Client: My nanobody is designed against a DUF982 domain-containing protein from Devosia.

The target sequence is: MGLRNFASPVTLKSNVKSTRTFRVNNAADALDYLERFWRGARTREYRRAYAVCQSAVENLASAEAARGYLVAAAEGAGLLYRRSGHSQHAQ

The starting design is: QVQLQESGGGLVQPGGSLRLSCAASGSDFEDVLMGWYRQAPGKQREPVAISIDDVLRFYAEPVKGRFTISRDNAQNKVYLQMNSLKPEDTAVYYCWLRDIDEPPKSWGQGTQVTVSS

A model of the two together, with the target as the first chain:
Amino acid sequence: MGLRNFASPVTLKSNVKSTRTFRVNNAADALDYLERFWRGARTREYRRAYAVCQSAVENLASAEAARGYLVAAAEGAGLLYRRSGHSQHAQ
Amino acid sequence: QVQLQESGGGLVQPGGSLRLSCAASGSDFEDVLMGWYRQAPGKQREPVAISIDDVLRFYAEPVKGRFTISRDNAQNKVYLQMNSLKPEDTAVYYCWLRDIDEPPKSWGQGTQVTVSS
């Protein structure tokens, strides 16, 4: 019935070089981000994240599963925001 | 144009099993969500199971351990194996497909499952 928040929010970027960030607190926020602000390729990981977030909104998947898939898709696309000092990827 | 046709419903005693199938045409299955919803008389339609690809499957709590969703991409079919059926499972069962890049499709007529002694 009600939408469950993630245990900790996910902070995402719209593209690799963006300084604008988006705070995602639950699966509904995640769907909004994936539809409106995702500027990466819509890979299989993107499609899986979308589907798990959709399932979480319908209470078939856990909020934690949705968060995990969202993070994996964003990380693979270089869109996961990390605070300064994070090692790099300077490669 | 995807068209959905559910089949496999029927009357079964408590504890029995049924296998529902859903055939779809005109769609490539590898990128679509598939699932089953059900609607009991006087209730709203509720999700039962969702499969994202041939790896991920999610189930509503009342059916976990008893129902199994599966898919056959070569035949464009999705299945719901229902074991240990209970009277509470009595409902019309609807197949569901969602291509994320397209608008949602209309519901079909479904297939009736009745669990009664």
């Amino acid at each position: 019935m009600g939408l469950r928040n993630f245990a900790s929010p996910v902070t995402l970027k719209s593209n690799v070089k963006s300084t604008r960030t988006f705070r995602v607190n639950n699966a509904a926020d995640a769907l909004d981000y994936l539809e409106r602000f995702w500027r990466g390729a819509r890979t299989r990981e993107y499609r899986r994240a979308y589907a798990v977030c959709q399932s979480a909104v319908e209470n078939l998947a856990s909020a934690e599963a949705a968060r995990g898939y969202l993070v994996a898709a964003a990380e693979g696309a270089g869109l996961l925001y990390r605070r300064s000092g994070h090692s790099q990827h300077a490669q | 144009q995807v068209q959905l046709q559910e089949s496999g419903g029927g009357l079964v005693q408590p504890g029995g099993s049924l296998r529902l199938s859903c055939a779809a045409s005109g769609s490539d299955f590898e990128d679509v969500l598939m699932g089953w919803y059900r609607q009991a008389p006087g209730k709203q339609r509720e999700p039962v199971a969702i499969s994202i690809d041939d790896v991920l499957r999610f189930y509503a709590e009342p059916v976990k351990g008893r129902f199994t969703i599966s898919r056959d991409n070569a035949q464009n079919k999705v299945y719901l194996q229902m074991n240990s059926l209970k009277p509470e499972d009595t409902a019309v069962y609807y197949c569901w497909l969602r291509d994320i890049d397209e608008p949602p499709k209309s519901w079909g007529q479904g297939t009736q499952v009745t669990v009664s002694s």

How does it sit?

Consultant: Mostly against a helical, arginine-rich stretch of the target. Binder Asp53 and Asp101 form salt bridges with target Arg48 and Arg42, while the binder's CDR2 lays hydrophobic side chains on target Ala51, Val52, Leu60 and Ala61. Every structure and binding outcome here is computed, not measured. Numbering runs sequentially along each chain rather than by an antibody scheme, and replacements are always in the binder. Each mutant is compared with the parent sequence, the best design so far.

Client: Rate tyrosine in place of Asp31, threonine in place of Ile50 and alanine in place of Ile100: helps, hurts or neutral?

Consultant: Hurts badly, by prediction, leaving no reliable pose. Asp31 lay against target Arg47, Ile50 against target Leu60, and Ile100 against target Arg47 and Tyr50. Shrinking both isoleucines may cost hydrophobic contact.

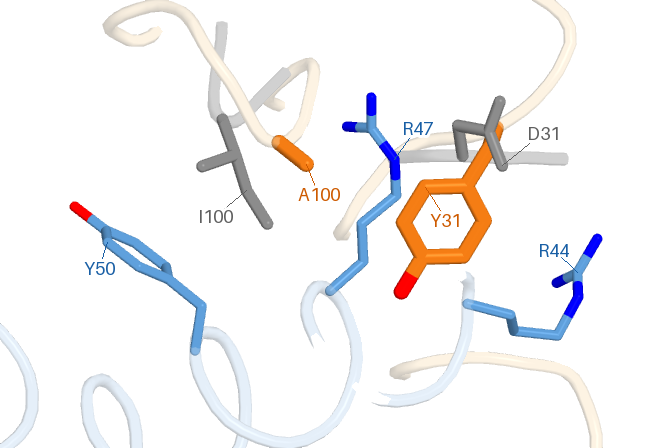
Alanine and tyrosine in place of Ile100 and Asp31, overlaid on the parent pose near target Arg47 and Tyr50, with old side chains gray, new ones orange and target residues blue. The close-ups each come from a single predicted structure, whose polar contacts are dashed; the description keeps to bonds found in a majority of the models.

Client: Will tryptophan in place of Phe58 bind worse?

Consultant: Yes, predicted binding is worse, and the placement becomes uncertain. This CDR2 phenylalanine nestles among target Val52, Ser55, Leu60 and Ala61, where a larger ring probably fits poorly.

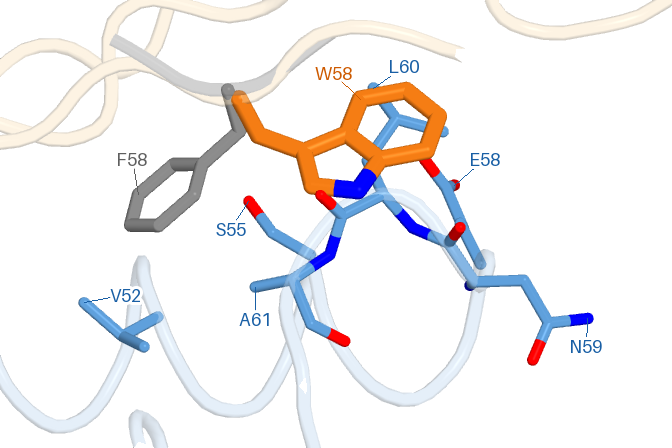
Tryptophan in place of Phe58, overlaid near target Val52, Ser55, Leu60 and Ala61.

Client: Do tryptophans in place of Glu30 and Phe58, with isoleucine in place of Leu33, weaken or strengthen the grip?

Consultant: They greatly weaken the predicted grip, and no clear pose emerges. Glu30 had no steady partner, while Leu33 touched target Ala51. Trp58 already hurt alone, so the CDR1 replacements may add to its cost.

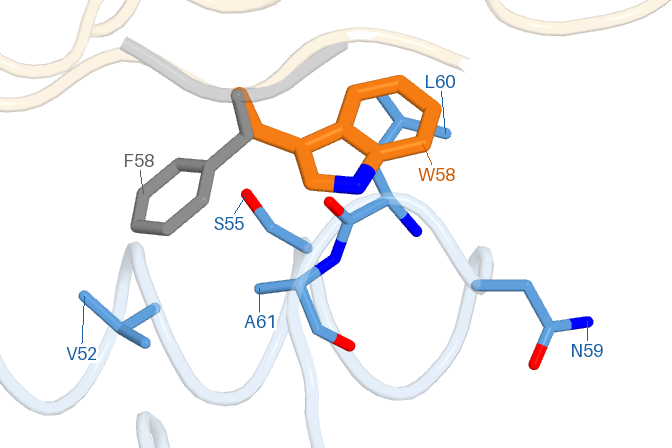
Tryptophan in place of Phe58, overlaid near target Val52 and Leu60.

Client: Which way does binding move with isoleucine in place of Asp31, arginine in place of Ile52 and tyrosine in place of Asp53?

Consultant: Sharply downward in the prediction, without a dependable pose. Ile52 rested on target Ala51. Removing two acids and adding a positive charge plausibly suits target Arg47 and Arg48 poorly.

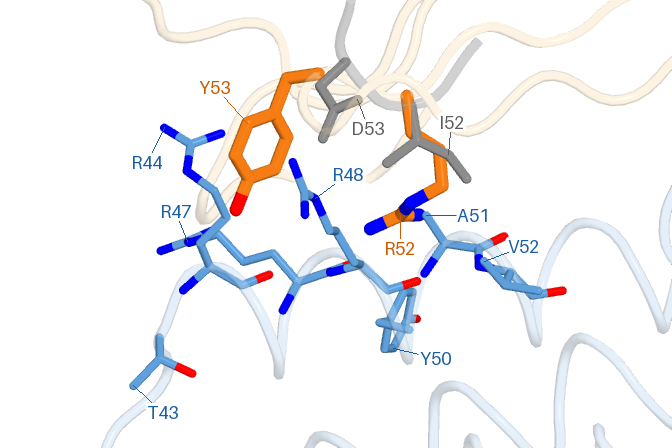
Arginine and tyrosine in place of Ile52 and Asp53, overlaid near target Arg47, Arg48 and Ala51.

Client: Suppose I introduce serine in place of Asp53, alanine in place of Leu56 and arginine in place of Ile100. What happens?

Consultant: Predicted binding decreases steeply, and the pose is unresolved. Target Arg48 loses its acidic partner and the leucine that lay against it, while Arg100 could repel target Arg47.

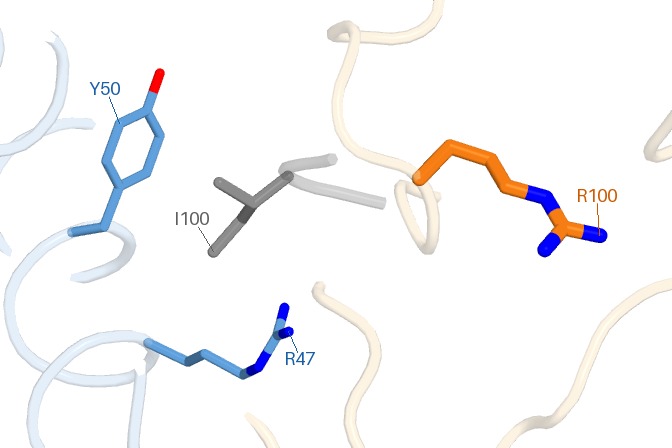
Arginine in place of Ile100, overlaid near target Arg47 and Tyr50.

Client: Rate tryptophan in place of Ile50, leucine in place of Asp53 and glutamate in place of Asp101.

Consultant: They are predicted to hurt severely, with no trustworthy pose. Glutamate keeps the charge that paired with target Arg42, but leucine cannot bridge to target Arg48, and tryptophan may crowd target Leu60.

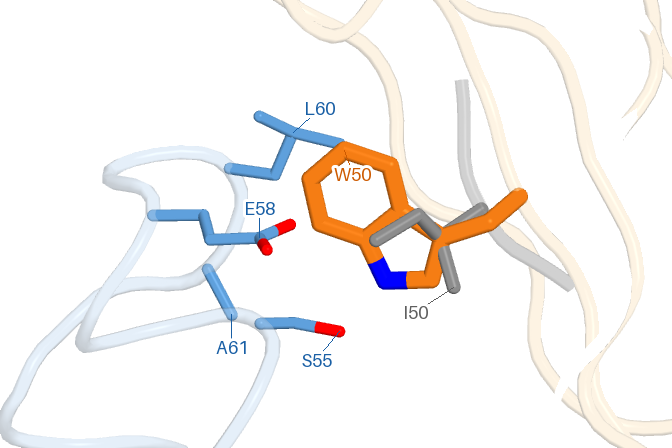
Tryptophan in place of Ile50, overlaid near target Ser55, Glu58 and Leu60.

Client: Will tyrosine in place of Leu33, leucine in place of Ile52 and histidine in place of Leu56 bind worse?

Consultant: Yes, worse by prediction, and without a settled pose. Both side chains on target Ala51 change, as does the one on target Arg48 and Tyr69, so the cause cannot be isolated.

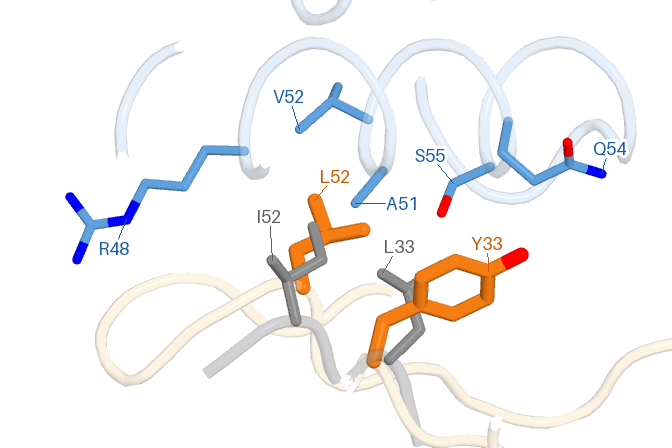
Tyrosine and leucine in place of Leu33 and Ile52, overlaid near target Ala51 and Gln54.

Client: Do aspartate in place of Leu33, tryptophan in place of Phe58 and tyrosine in place of Ile100 weaken or strengthen the grip?

Consultant: They weaken the modelled grip greatly, leaving the placement unclear. Besides carrying Trp58, this mutant may bury a charge against target Ala51 and crowd target Tyr50.

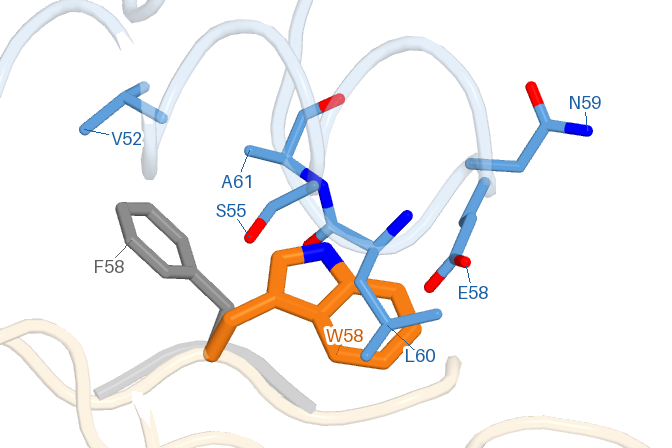
Tryptophan in place of Phe58, overlaid near target Ser55, Leu60 and Ala61.

Client: Which way does binding move with aspartate in place of Glu30?

Consultant: Nowhere; the prediction stays about flat. Neither acid makes steady contact with the target from this CDR1 position.

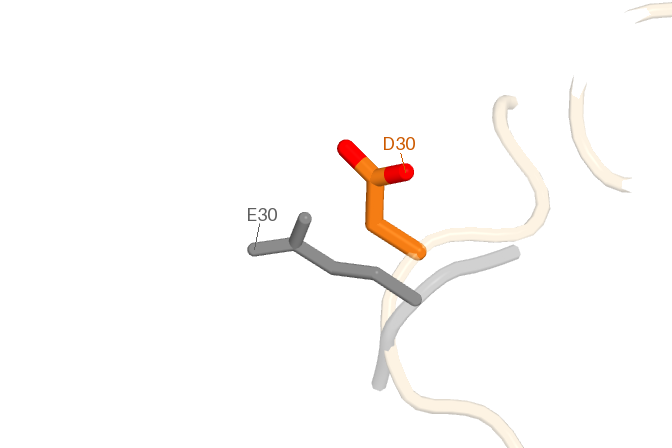
Aspartate in place of Glu30, with the parent overlaid on the mutant's pose and no target residue close enough to draw.

Client: What happens with glutamine in place of Leu33?

Consultant: Predicted binding stays put. Glutamine still rests on target Ala51. Binder Arg98 gains a hydrogen bond to target Gln54 while binder Asp101 loses its bridge to target Arg42, perhaps an even trade. The starting design remains the parent sequence.

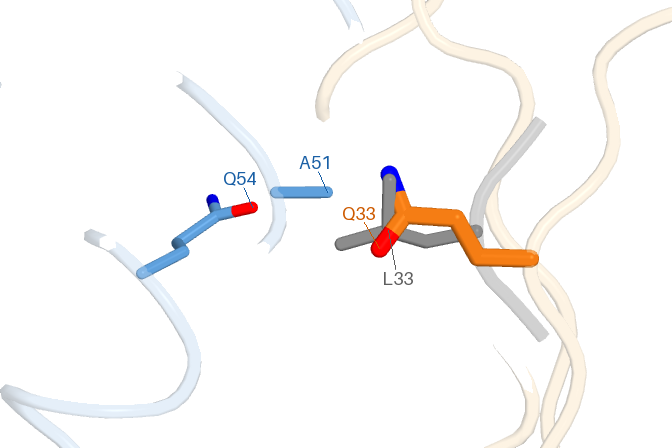
Glutamine in place of Leu33, near target Ala51 and Gln54.

Client: Rate arginine in place of Glu30, valine in place of Ile52 and glutamate in place of Asp53.

Consultant: They hurt predicted binding, though the contacts don't show why. Arg30 has no steady partner, Val52 still meets target Ala51, and Glu53 bridges to target Arg44 as well as Arg48.

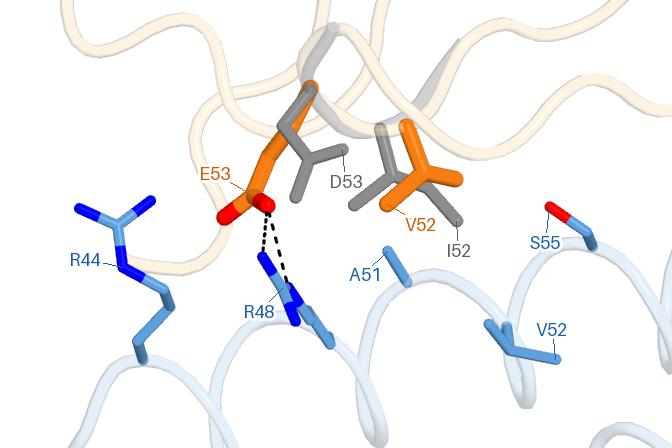
Glutamate and valine in place of Asp53 and Ile52, near target Arg44, Arg48 and Ala51.

Client: Will tyrosine in place of Ile52 bind worse?

Consultant: No, it is predicted to bind far better. Isoleucine reached only target Ala51. Tyrosine keeps that contact, lies against target Arg44, Arg47 and Arg48, and hydrogen-bonds to Arg44. An aromatic ring suits arginine's flat, charged end and long stalk, which probably explains the gain. Binder Leu33 also reaches target Gln54. This mutant becomes the parent sequence.

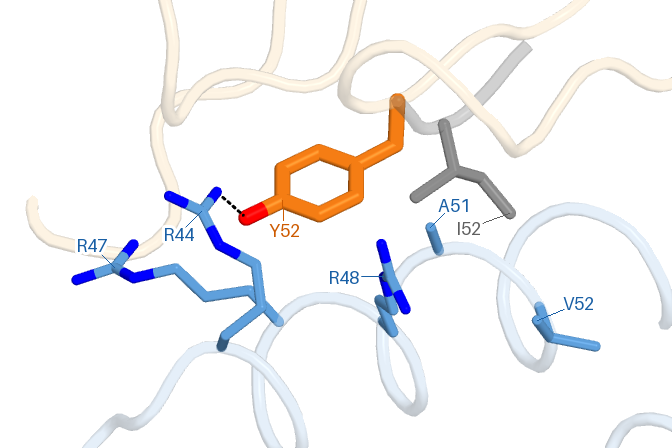
Tyrosine in place of Ile52, near target Arg44, Arg47, Arg48 and Ala51.

Client: Do arginine in place of Asp53, methionine in place of Leu56 and phenylalanine in place of Ile100 weaken or strengthen the grip?

Consultant: They weaken it greatly in the prediction, with no credible pose. The charge facing target Arg48 is reversed, the leucine beside it changes, and a ring replaces the isoleucine fitted against target Tyr46, Arg47 and Tyr50.

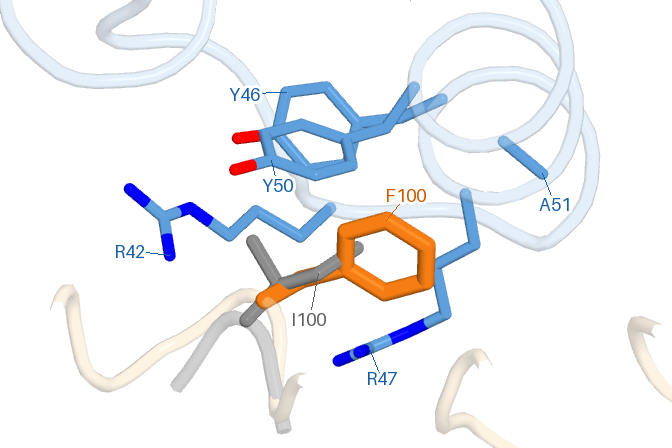
Phenylalanine in place of Ile100, overlaid near target Tyr46, Arg47 and Tyr50.

Client: Which way does binding move with only tyrosine in place of Asp53?

Consultant: Far downward, as modelled. The salt bridge to target Arg48 disappears, the new ring finds no steady partner, and binder Tyr52 no longer lies against target Arg44. The acid here appears important.

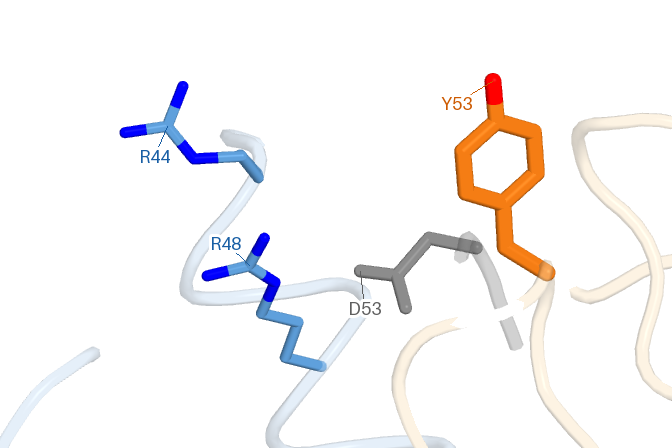
Tyrosine in place of Asp53, near target Arg44 and Arg48.

Client: What happens with aspartate in place of Glu30, proline in place of Arg57 and alanine in place of Asp99?

Consultant: Predicted binding decreases sharply, although these positions hardly contact the target. CDR2 contacts shift: binder Asp53 and Leu56 lose target Arg48, binder Asp54 and Val55 take it up, and binder Tyr52 slips off target Arg44. Proline may distort the loop, but it isn't tested alone.

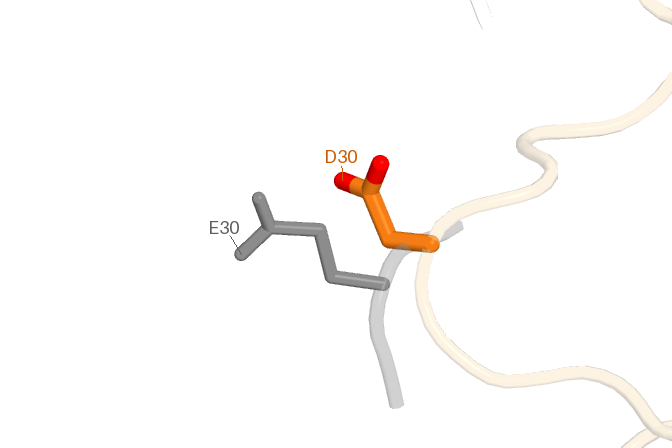
Aspartate in place of Glu30, with no target residue close enough to draw.

Client: Rate lysine in place of Arg98, alanine in place of Asp99 and glycine in place of Asp101.

Consultant: Together these CDR3 replacements help predicted binding. Arg98 hydrogen-bonded to target Tyr50; lysine keeps that, adds a hydrogen bond to target Gln54 and bridges to target Glu35. Ala99 and Gly101 only graze the target, and Asp101's bridges to target Arg42 and Arg47 are gone. Glycine may let the loop settle closer, since the backbone of binder Glu102 now bonds to target Tyr50. All three carry into the new parent sequence.

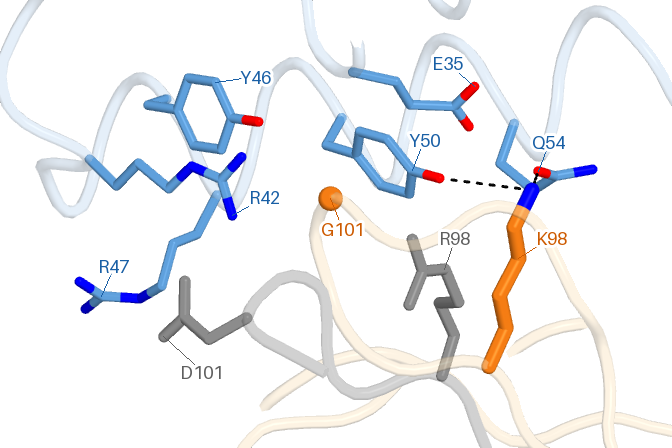
Lysine and glycine in place of Arg98 and Asp101, near target Glu35, Arg42, Tyr50 and Gln54.

Client: Will glycine in place of Asp54 bind worse?

Consultant: No, about equally by prediction. The aspartate only brushed target Arg48, so glycine's lack of contact seems to cost little. The parent sequence stays.

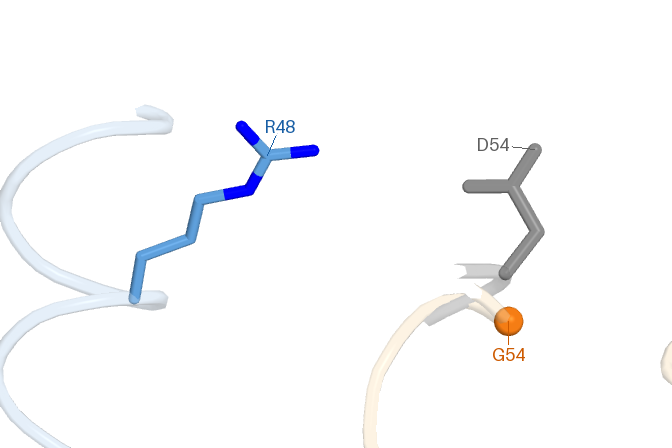
Glycine in place of Asp54, near target Arg48.

Client: Do arginines in place of Tyr52 and Tyr59, with phenylalanine in place of Leu56, weaken or strengthen the grip?

Consultant: They greatly weaken the computed grip, and the pose becomes doubtful. Tyr59 only skimmed target Leu60, and Leu56 touched target Arg48. Trading Tyr52's ring for a positive charge beside target Arg47 and Arg48 is the likeliest cause.

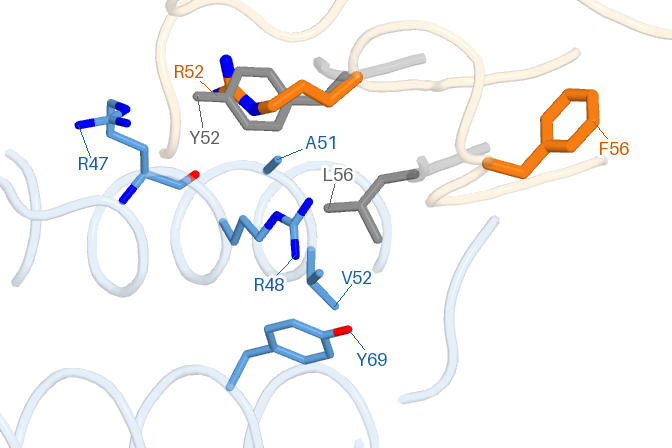
Arginine and phenylalanine in place of Tyr52 and Leu56, overlaid near target Arg47, Arg48 and Tyr69.

Client: Which way does binding move with lysine in place of Val32, arginine in place of Pro103 and serine in place of Lys105?

Consultant: Upward in the prediction, so all three are kept. Pro103 merely rested on target Glu35, whereas arginine bridges to both target Asp32 and Glu35. That may outweigh losing Lys105's bridge to target Glu58. Binder Trp96 also gains contact with target Gln54, while Lys32 and Ser105 have no steady partners.

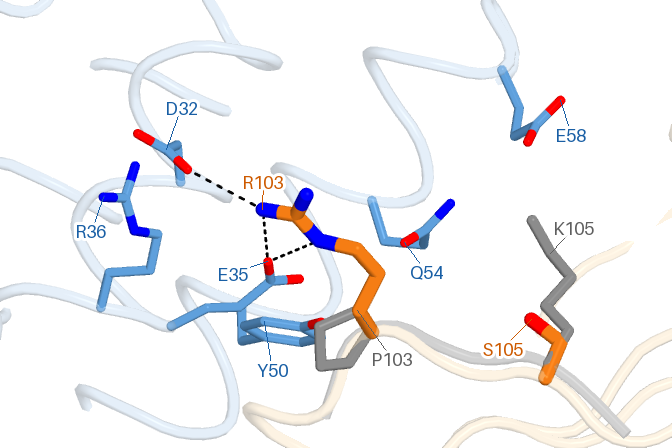
Arginine and serine in place of Pro103 and Lys105, near target Asp32, Glu35 and Glu58.

Client: Which design is best overall?

Consultant: That last mutant, predicted to bind far better than the start, with a confidently modelled interface. It carries Lys32, Tyr52, Lys98, Ala99, Gly101, Arg103 and Ser105.

Its sequence is: QVQLQESGGGLVQPGGSLRLSCAASGSDFEDKLMGWYRQAPGKQREPVAISYDDVLRFYAEPVKGRFTISRDNAQNKVYLQMNSLKPEDTAVYYCWLKAIGERPSSWGQGTQVTVSS

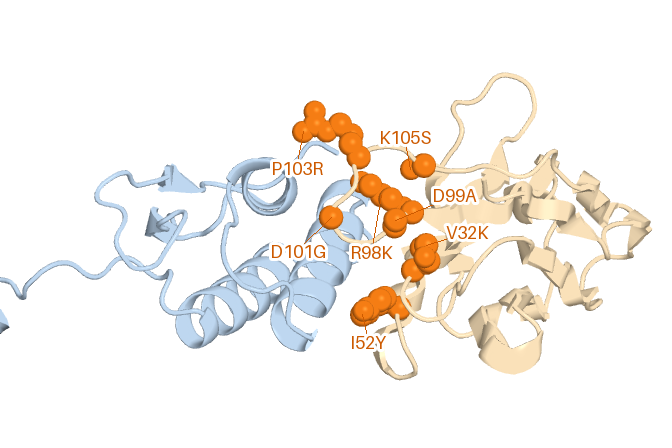
The final complex, with the target pale blue, the binder pale orange and side chains differing from the start as orange spheres.

Client: What does this target want from a binder?

Consultant: The predictions favor matching each patch. Target Arg47 and Arg48 suit binder Tyr52's ring, flanked by Asp31 and especially Asp53. The hydrophobic patch around target Leu60 suits binder Phe58 and Ile50, with framework Tyr37 hydrogen-bonding to nearby target Glu58. Binder Ile100 fits target Tyr46, Arg47 and Tyr50. Target Asp32 and Glu35 appear to welcome positive charge from binder Lys98 and Arg103, though both arrived with other replacements.

The predictions argue against tryptophan at binder position 58 and against losing the acid at 53. Less directly, they discourage arginine facing the target's arginines, proline at 57, and replacing Ile50, Leu56 or Ile100.